Side-chain replacements in a nanobody against a DUF596 domain-containing protein

A leucine projecting from a helix marks the modelled nanobody site on the target, a DUF596 domain-containing protein from Enterobacterales. All structures and binding effects described here are computer predictions, not measurements.

Target sequence: MEIKTVCDAVSESACGLSIGAVWQHISVECAHIPDNDAFRVEVFFTLLERLMNEGKIRLASGGEYLGGTHGQQLQQLKDAWPRGNSEDEFDDLDDTGYWFLARSPAGIVWIMPDGREIWT

Starting nanobody: QVQLQESGGGLVQPGGSLRLSCAASGFTFSGYEMSWVRQAPGEGREWVSTISSGGDYTYYADSVKGRFTIARDNVKNTLYLLMDSLKSDDTAVYYCARKDPGGQDRTYWGQGTQVTVSS

Folding the sequences together gives this model.
Amino acid sequence: MEIKTVCDAVSESACGLSIGAVWQHISVECAHIPDNDAFRVEVFFTLLERLMNEGKIRLASGGEYLGGTHGQQLQQLKDAWPRGNSEDEFDDLDDTGYWFLARSPAGIVWIMPDGREIWT
Amino acid sequence: QVQLQESGGGLVQPGGSLRLSCAASGFTFSGYEMSWVRQAPGEGREWVSTISSGGDYTYYADSVKGRFTIARDNVKNTLYLLMDSLKSDDTAVYYCARKDPGGQDRTYWGQGTQVTVSS
């Protein structure tokens, strides 16, 4: 399955939805691929970069748009990304769904064709 | 101000069913994605399910897929979790949550409702 095919599908299906919903829509599109963790992450960041470059989304935190280049903003998400099977000494299991709900450093603002901003 | 109040928890036997409710006030409920999160004794919090603002899309953790159904009533400003085929591993406090748009700092939580699955 090509990254572009998943990105095209999810850009349509998740339009106007939260950053966590984007991840879930990617997960649905990839459900038939075994061991798809690394592939889903690659699709996720490829899609966000594409949408940011096309002016369809912006990243935001605390009610404010993130500063810096698109690459710098995406790097913040990458730096904070939940660790997989690492030997970390924390009390709870990493949960990608929980991370998007409570831990992600940014969310998505959709820029609609009519100029409306949908803060998610 | 944002208020979330869960109810409907209780003691149930394995294989049983419960319906949890979360009454929302202080914000435009229909504009927000809503989630259920649970916390078992002595463990971290575990995401359970999320529903889009309009209700068109639902997402589930693998541990509950096929057994739990998230739903919302945007007229009554109420979030639901329909739990079927309950197992002892489902024993937890269940929280209703709303993520604040644009970041992690202001996820709003209810007080929680206890679900206990015991024979």

Numbering runs sequentially along each chain, not by an antibody scheme. The leucine, target L101, is surrounded by binder S35, A97, K99 and T107, while framework residues R45, W47 and W109 meet target Y98. CDR2 lies against target L17, A21, Q24 and H25, and CDR3 reaches target S61, G62, W119 and T120. Each step makes replacements in the best binder so far, the parent sequence, and is compared with it.

The first step makes P101I and G102A in CDR3, where the proline touches target W119 and T120 and the glycine forms backbone hydrogen bonds with target S61 and G62. The variant is predicted to bind more tightly and becomes the parent sequence. The isoleucine keeps the proline's contacts, the alanine meets target A60 and W119 and bonds to the T120 backbone, and binder G103 now bonds to target G62. Added nonpolar contact may help, though neither replacement is tested alone.

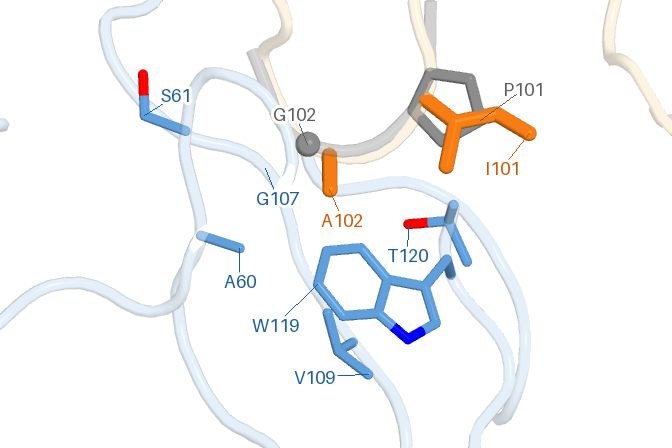
G102A and P101I near target A60, W119 and T120, with old side chains gray, new ones orange and target residues blue. Only one of the repeated predictions is pictured each time, with dashes for its possible hydrogen bonds; only those that persist from model to model count as bonds in the text.

Step two combines S35K in CDR1 with G103Y in CDR3. The serine touches target L101, and the glycine bonds to the backbone of target G62. This pair is predicted to bind far more weakly and is dropped. No reliable complex emerges, although a long, charged lysine plausibly fits poorly against the leucine.

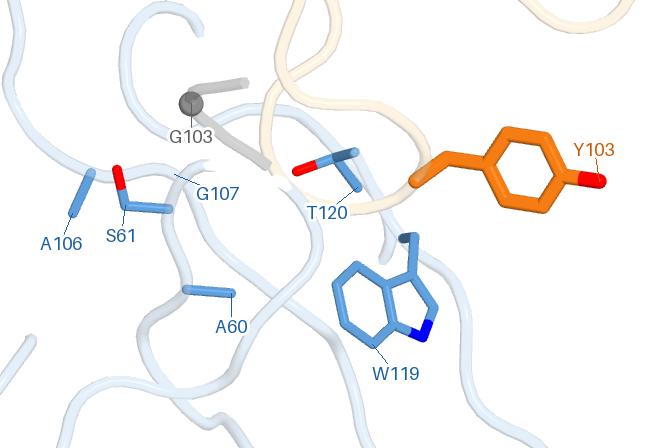
G103Y, overlaid on the parent's pose, near target A60, S61 and W119.

S35E alone then changes the same serine beside target L101. Binding is predicted to be much weaker, and the serine stays. The binder cannot be placed with confidence, but the result suggests that this position has little tolerance for extra length or buried charge.

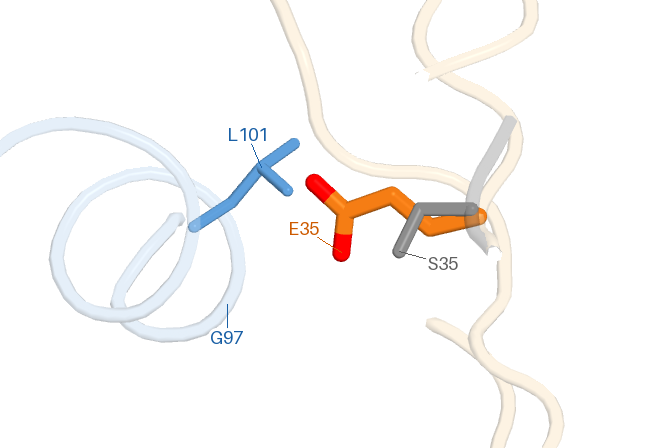
S35E, overlaid on the parent's pose, near target G97 and L101.

Next, Y57R replaces a CDR2 tyrosine resting on target L17 and H25, while G103K replaces the glycine bonded to target G62. The variant is predicted to bind far more weakly and is set aside. Its geometry is uncertain, and either lost aromatic packing or the added positive charges could be responsible.

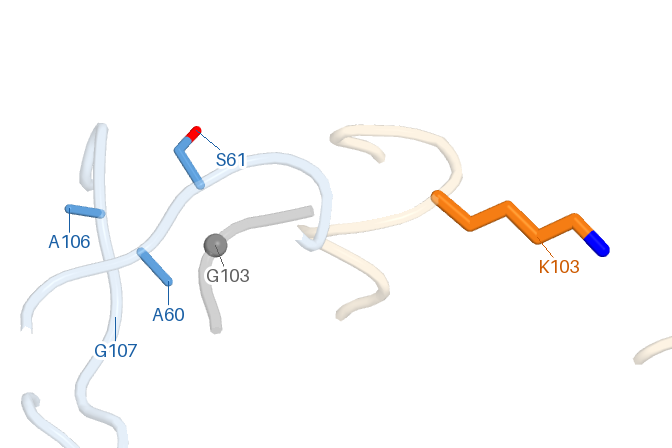
G103K, overlaid on the parent's pose, near target A60, S61 and G107.

Step five makes A102L and G103W. The alanine touches target A60 and W119 and bonds to T120, and the glycine bonds to target G62. Much weaker binding is predicted, so the parent sequence stands. There is no dependable model of the contacts, but two large neighbouring side chains may crowd the loop.

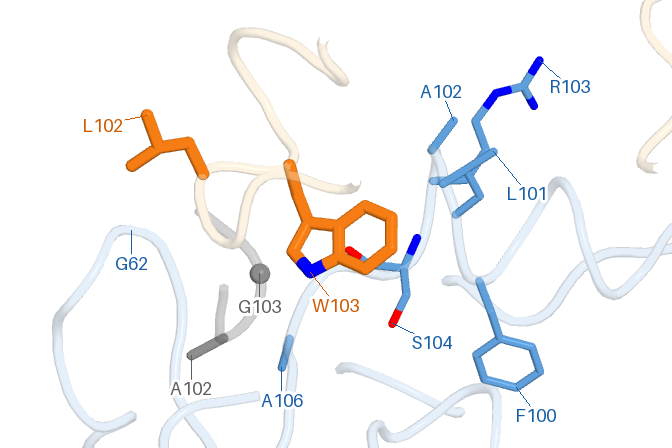
A102L and G103W, overlaid on the parent's pose, near target G62, F100 and S104.

G103I alone replaces the glycine bonded to target G62. It is predicted to bind about as tightly as the parent sequence and is not adopted. The backbone bond moves to target G63 and the isoleucine reaches target W119, so this position appears to accept bulk without profiting from it.

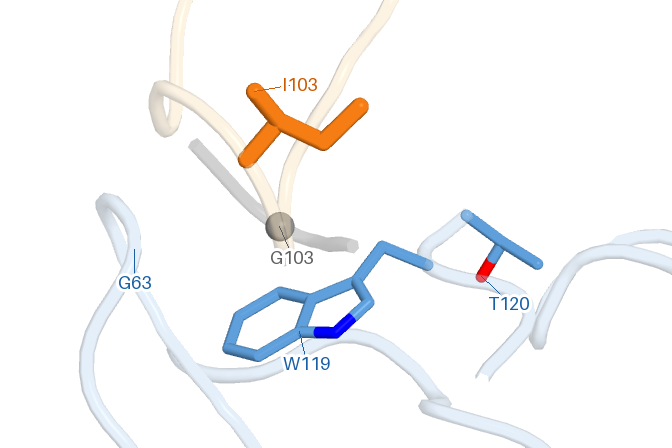
G103I near target G63, W119 and T120, with the parent overlaid on the new pose.

Step seven pairs K99R with G103Y in CDR3. The lysine lies against target L101 and bonds to the T120 backbone, while the glycine bonds to target G62. The pair is predicted to bind more tightly, and both replacements carry forward. The arginine contacts target L101 and A102 and bonds to their backbones and that of S104, while the tyrosine touches target W119 and bonds through its backbone to G63. Binder Y57 and D105 gain hydrogen bonds to target S13 and S61, respectively. Arginine's ability to serve several backbone carbonyls at once is a plausible source of the gain.

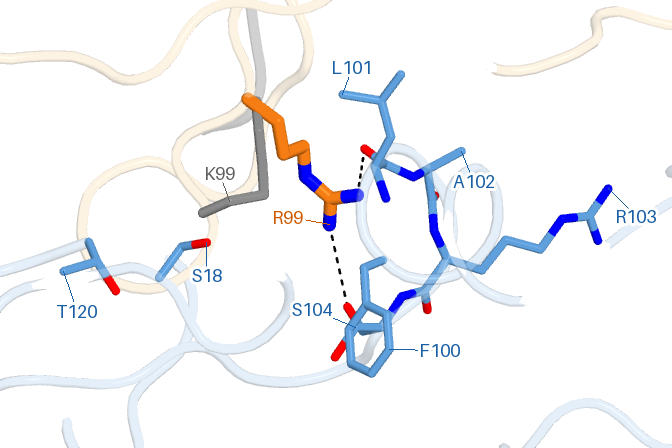
K99R near target F100, L101, A102 and S104.

A102F and Q104L follow in CDR3. The alanine now nestles against target A60, G107 and W119, with backbone bonds to G62, G63 and T120, whereas the glutamine only grazes target G62 and G63. Predicted to bind far more weakly, the variant is discarded. It has no trustworthy placement, and a phenyl ring may be too large for the alanine's space.

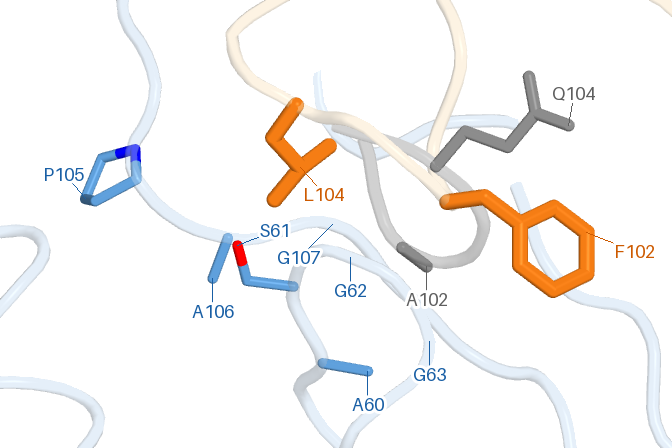
A102F and Q104L, overlaid on the parent's pose, near target A60, G62 and G107.

In step nine, S52M changes a CDR2 serine with no lasting target contact, and A102I changes the alanine beside target A60, G107 and W119. The prediction is for much weaker binding, and neither is kept. The methionine reaches target L17 and A21, but the isoleucine retains only target W119 and G63, and binder I101 and Y103 lose backbone bonds. A branched side chain probably disturbs the loop's close fit.

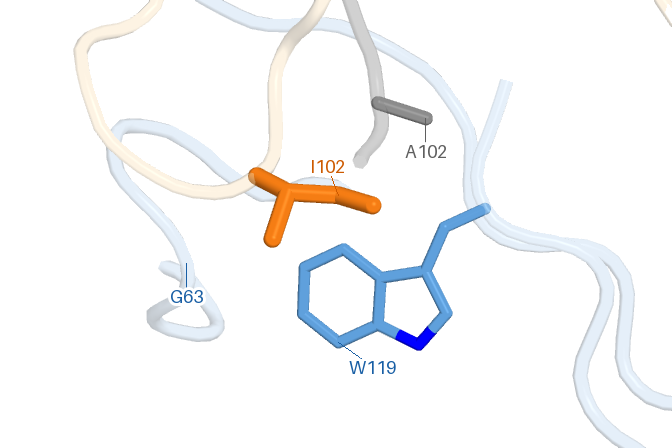
A102I near target G63 and W119, with the parent overlaid on the new pose.

E33Y replaces the CDR1 glutamate that hydrogen bonds to target S18. Alongside it, I101S replaces an isoleucine that now touches target A106 and G107 and bonds to the G62 and T120 backbones. The variant is predicted to bind far more weakly and is rejected. Without a reliable structure, losing the carboxylate and losing nonpolar packing are both possible causes.

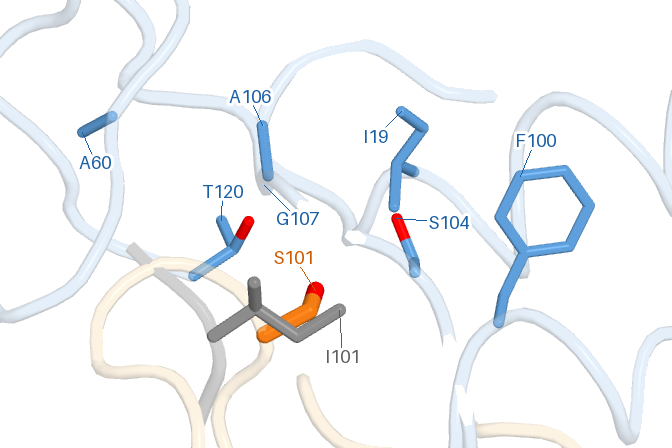
I101S near target F100, A106, G107 and T120.

Step eleven introduces Y59D and R99D. The CDR2 tyrosine lies on target A21, Q24 and H25 and hydrogen bonds to H25, while the arginine bonds to the backbone around target L101. Predicted binding weakens sharply, leaving the parent sequence in place. Binder D59 only brushes target Q24 and S27, D99 touches target L101 without the hydrogen bonds, and surrounding contacts rearrange. Aspartate probably suits neither role, lacking both a ring and a side-chain donor.

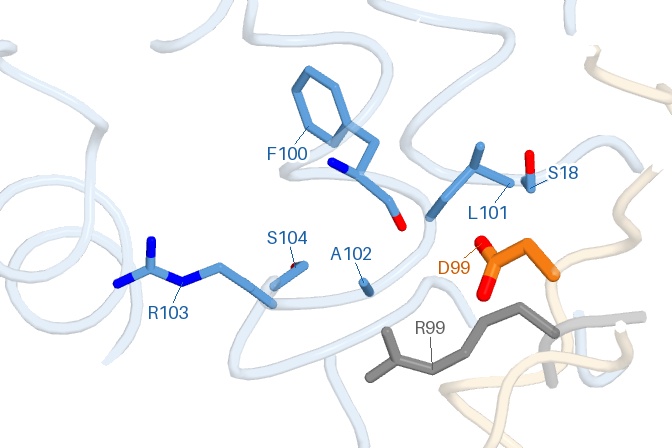
R99D near target L101, A102 and S104.

M34L changes a CDR1 methionine that has no consistent contact with the target. This variant is predicted to bind more tightly and becomes the parent sequence. The leucine makes no lasting contact either, so the interface does not explain the gain. This position usually faces the nanobody core and might influence how CDR1 sits.

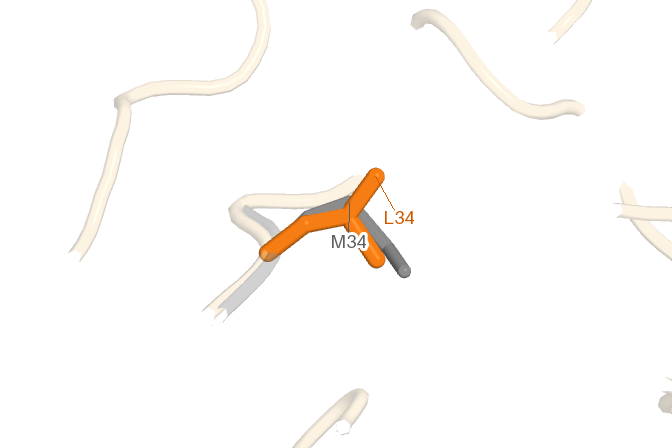
M34L, with no target residue close enough to be drawn.

Y59S alone replaces the tyrosine on target A21, Q24 and H25. The serine variant is predicted to bind much more weakly and is not retained. Its placement is unresolved, but serine is probably too short to cover the helix or deliver its hydroxyl to target H25.

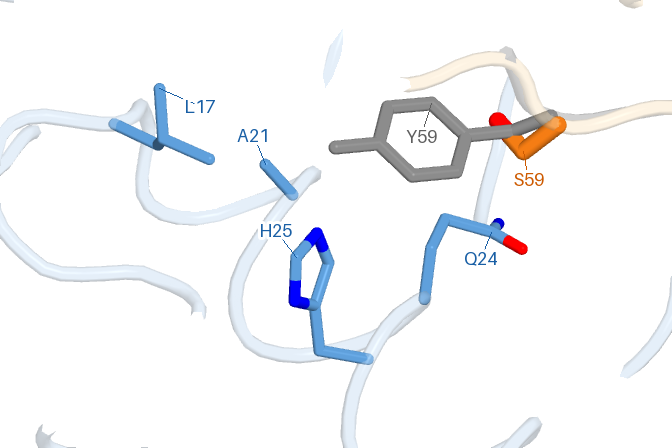
Y59S, overlaid on the parent's pose, near target A21, Q24 and H25.

Step fourteen combines S35T, beside target L101, with Y59F, at the tyrosine bonded to target H25. Together they are predicted to bind far more weakly, and both are dropped. The threonine still touches target L101. The phenylalanine contacts target Q24, H25 and V28 without the hydrogen bond, and binder Y57 leaves target L17. The missing hydroxyl may matter, though crowding by threonine cannot be excluded.

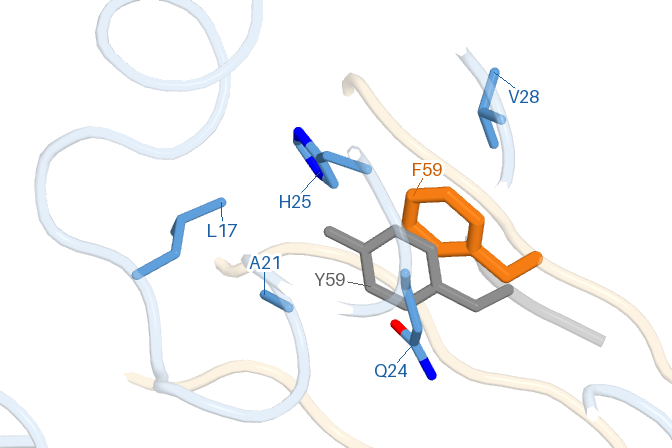
Y59F near target A21, Q24, H25 and V28.

I101L and A102V alter the CDR3 residues that lie against target A60, A106, G107 and W119 and bond to G62, G63 and T120. The variant is predicted to bind more weakly, so the parent sequence is unchanged. The new leucine keeps target G62 and G107, and the valine bonds to target G63 and touches W119 and T120. Both lose their backbone bonds to target T120, suggesting that side-chain shape governs how closely the loop settles.

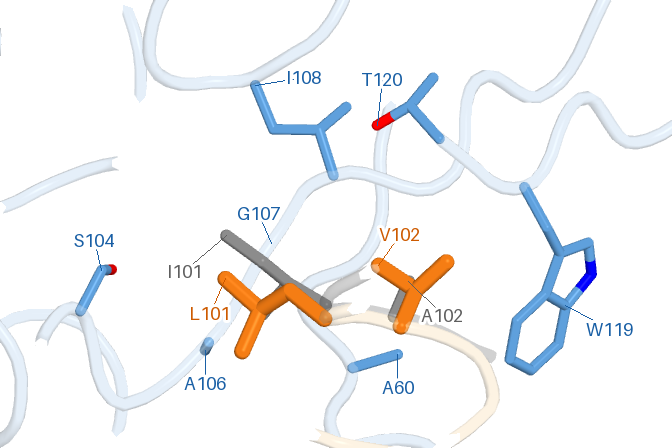
I101L and A102V near target A60, G107, W119 and T120.

Y59N puts an amide in place of the ring on target A21, Q24 and H25. Far weaker binding is predicted, and the tyrosine remains. The binder shifts, leaving the asparagine in faint contact with target D95 and separating binder R45, Y57 and D105 from target Y98, L17 and S61, respectively. The tyrosine thus seems to help orient the whole nanobody.

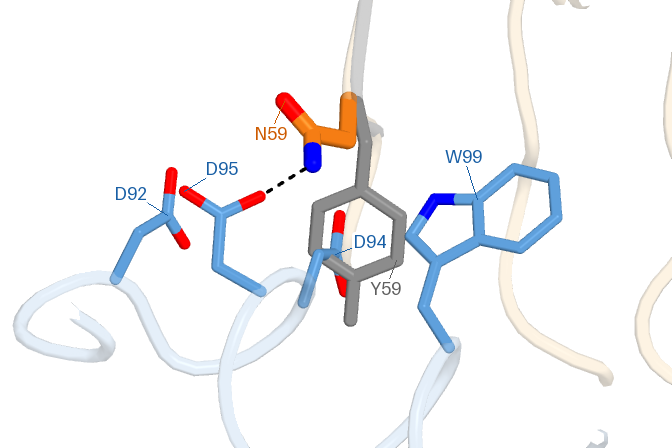
Y59N near target D94, D95 and W99, with the parent overlaid on the new pose.

Step seventeen makes E33T, at the glutamate bonded to target S18, and A102Y, at the alanine against target A60, G107 and W119. This combination is predicted to bind much more weakly and is discarded. No dependable complex is obtained, but the result fits the other losses involving a larger residue at binder position 102. Removing the glutamate may also contribute.

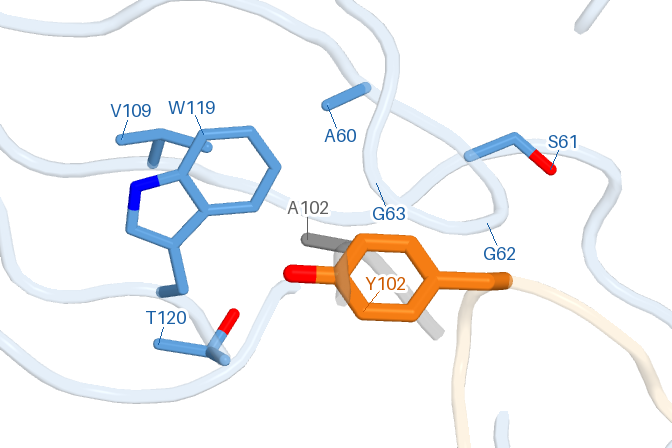
A102Y, overlaid on the parent's pose, near target A60, G62 and W119.

I101R and D105S come next in CDR3. The isoleucine touches target A106 and G107 and bonds to G62 and T120, and the aspartate bonds to target S61. The pair is predicted to bind more weakly and is not carried forward. The arginine rests on target W119 and T120 without the backbone bonds, and the serine only skims target A102 and S104. Lost hydrogen bonds at either position could explain the decline.

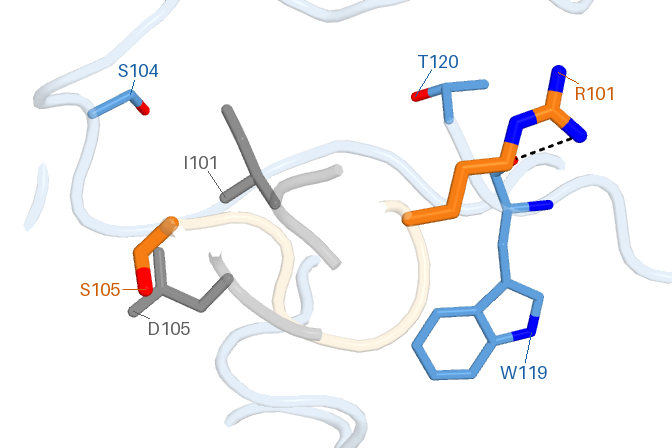
I101R and D105S near target S104, W119 and T120, with the parent overlaid on the new pose.

In step nineteen, S52T changes the CDR2 serine that lacks a stable contact, and Y103G removes the ring touching target W119. The variant is predicted to bind more tightly, and both replacements are kept. The threonine reaches target L17, and the glycine preserves the backbone bond to target G63. Binder I101 gains contact with target T120, while binder R99 loses its bond to target L101. Threonine's added methyl may suit the nonpolar leucine, and the tyrosine ring appears dispensable, but the two effects are not separated.

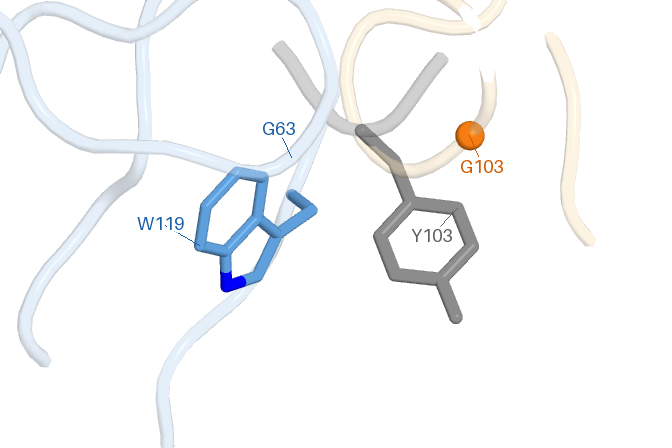
Y103G near target G63 and W119.

This variant is the best overall. It carries M34L, S52T, K99R, P101I and G102A and is predicted to bind far more tightly than the starting nanobody.

Final sequence: QVQLQESGGGLVQPGGSLRLSCAASGFTFSGYELSWVRQAPGEGREWVSTITSGGDYTYYADSVKGRFTIARDNVKNTLYLLMDSLKSDDTAVYYCARRDIAGQDRTYWGQGTQVTVSS

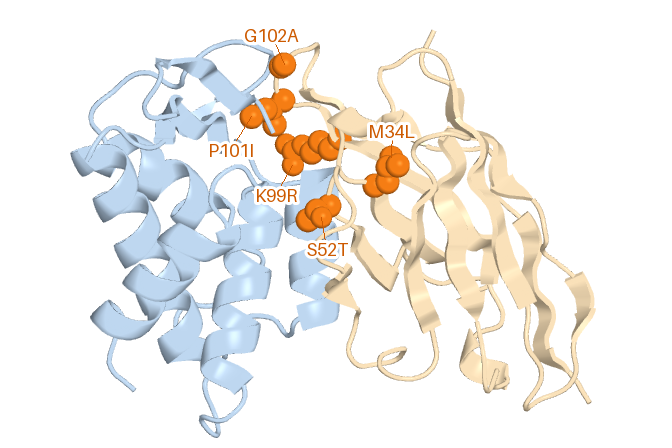
The final complex, with the target pale blue, the binder pale orange and side chains that differ from the start as orange spheres.

The predictions favor a binder that encloses target L101 with small, uncharged S35, A97 and T107, adds R99 to bond to the nearby target backbone, and covers target Y98 with framework V37, R45, W47 and W109. In CDR2 they favor tyrosine at 59 against target H25, along with Y57 and T52 on target L17. CDR1 does best with leucine at 34, with E33 retained for target S18. In CDR3, isoleucine at 101, alanine at 102 and glycine at 103 bring the backbone against target G62 and G63, while D105 bonds to target S61. Position 103 can take a larger side chain but does not appear to need one. The predictions argue against charge at binder position 35, short polar residues at 59 and anything larger than alanine at 102, although that last preference rests on paired replacements.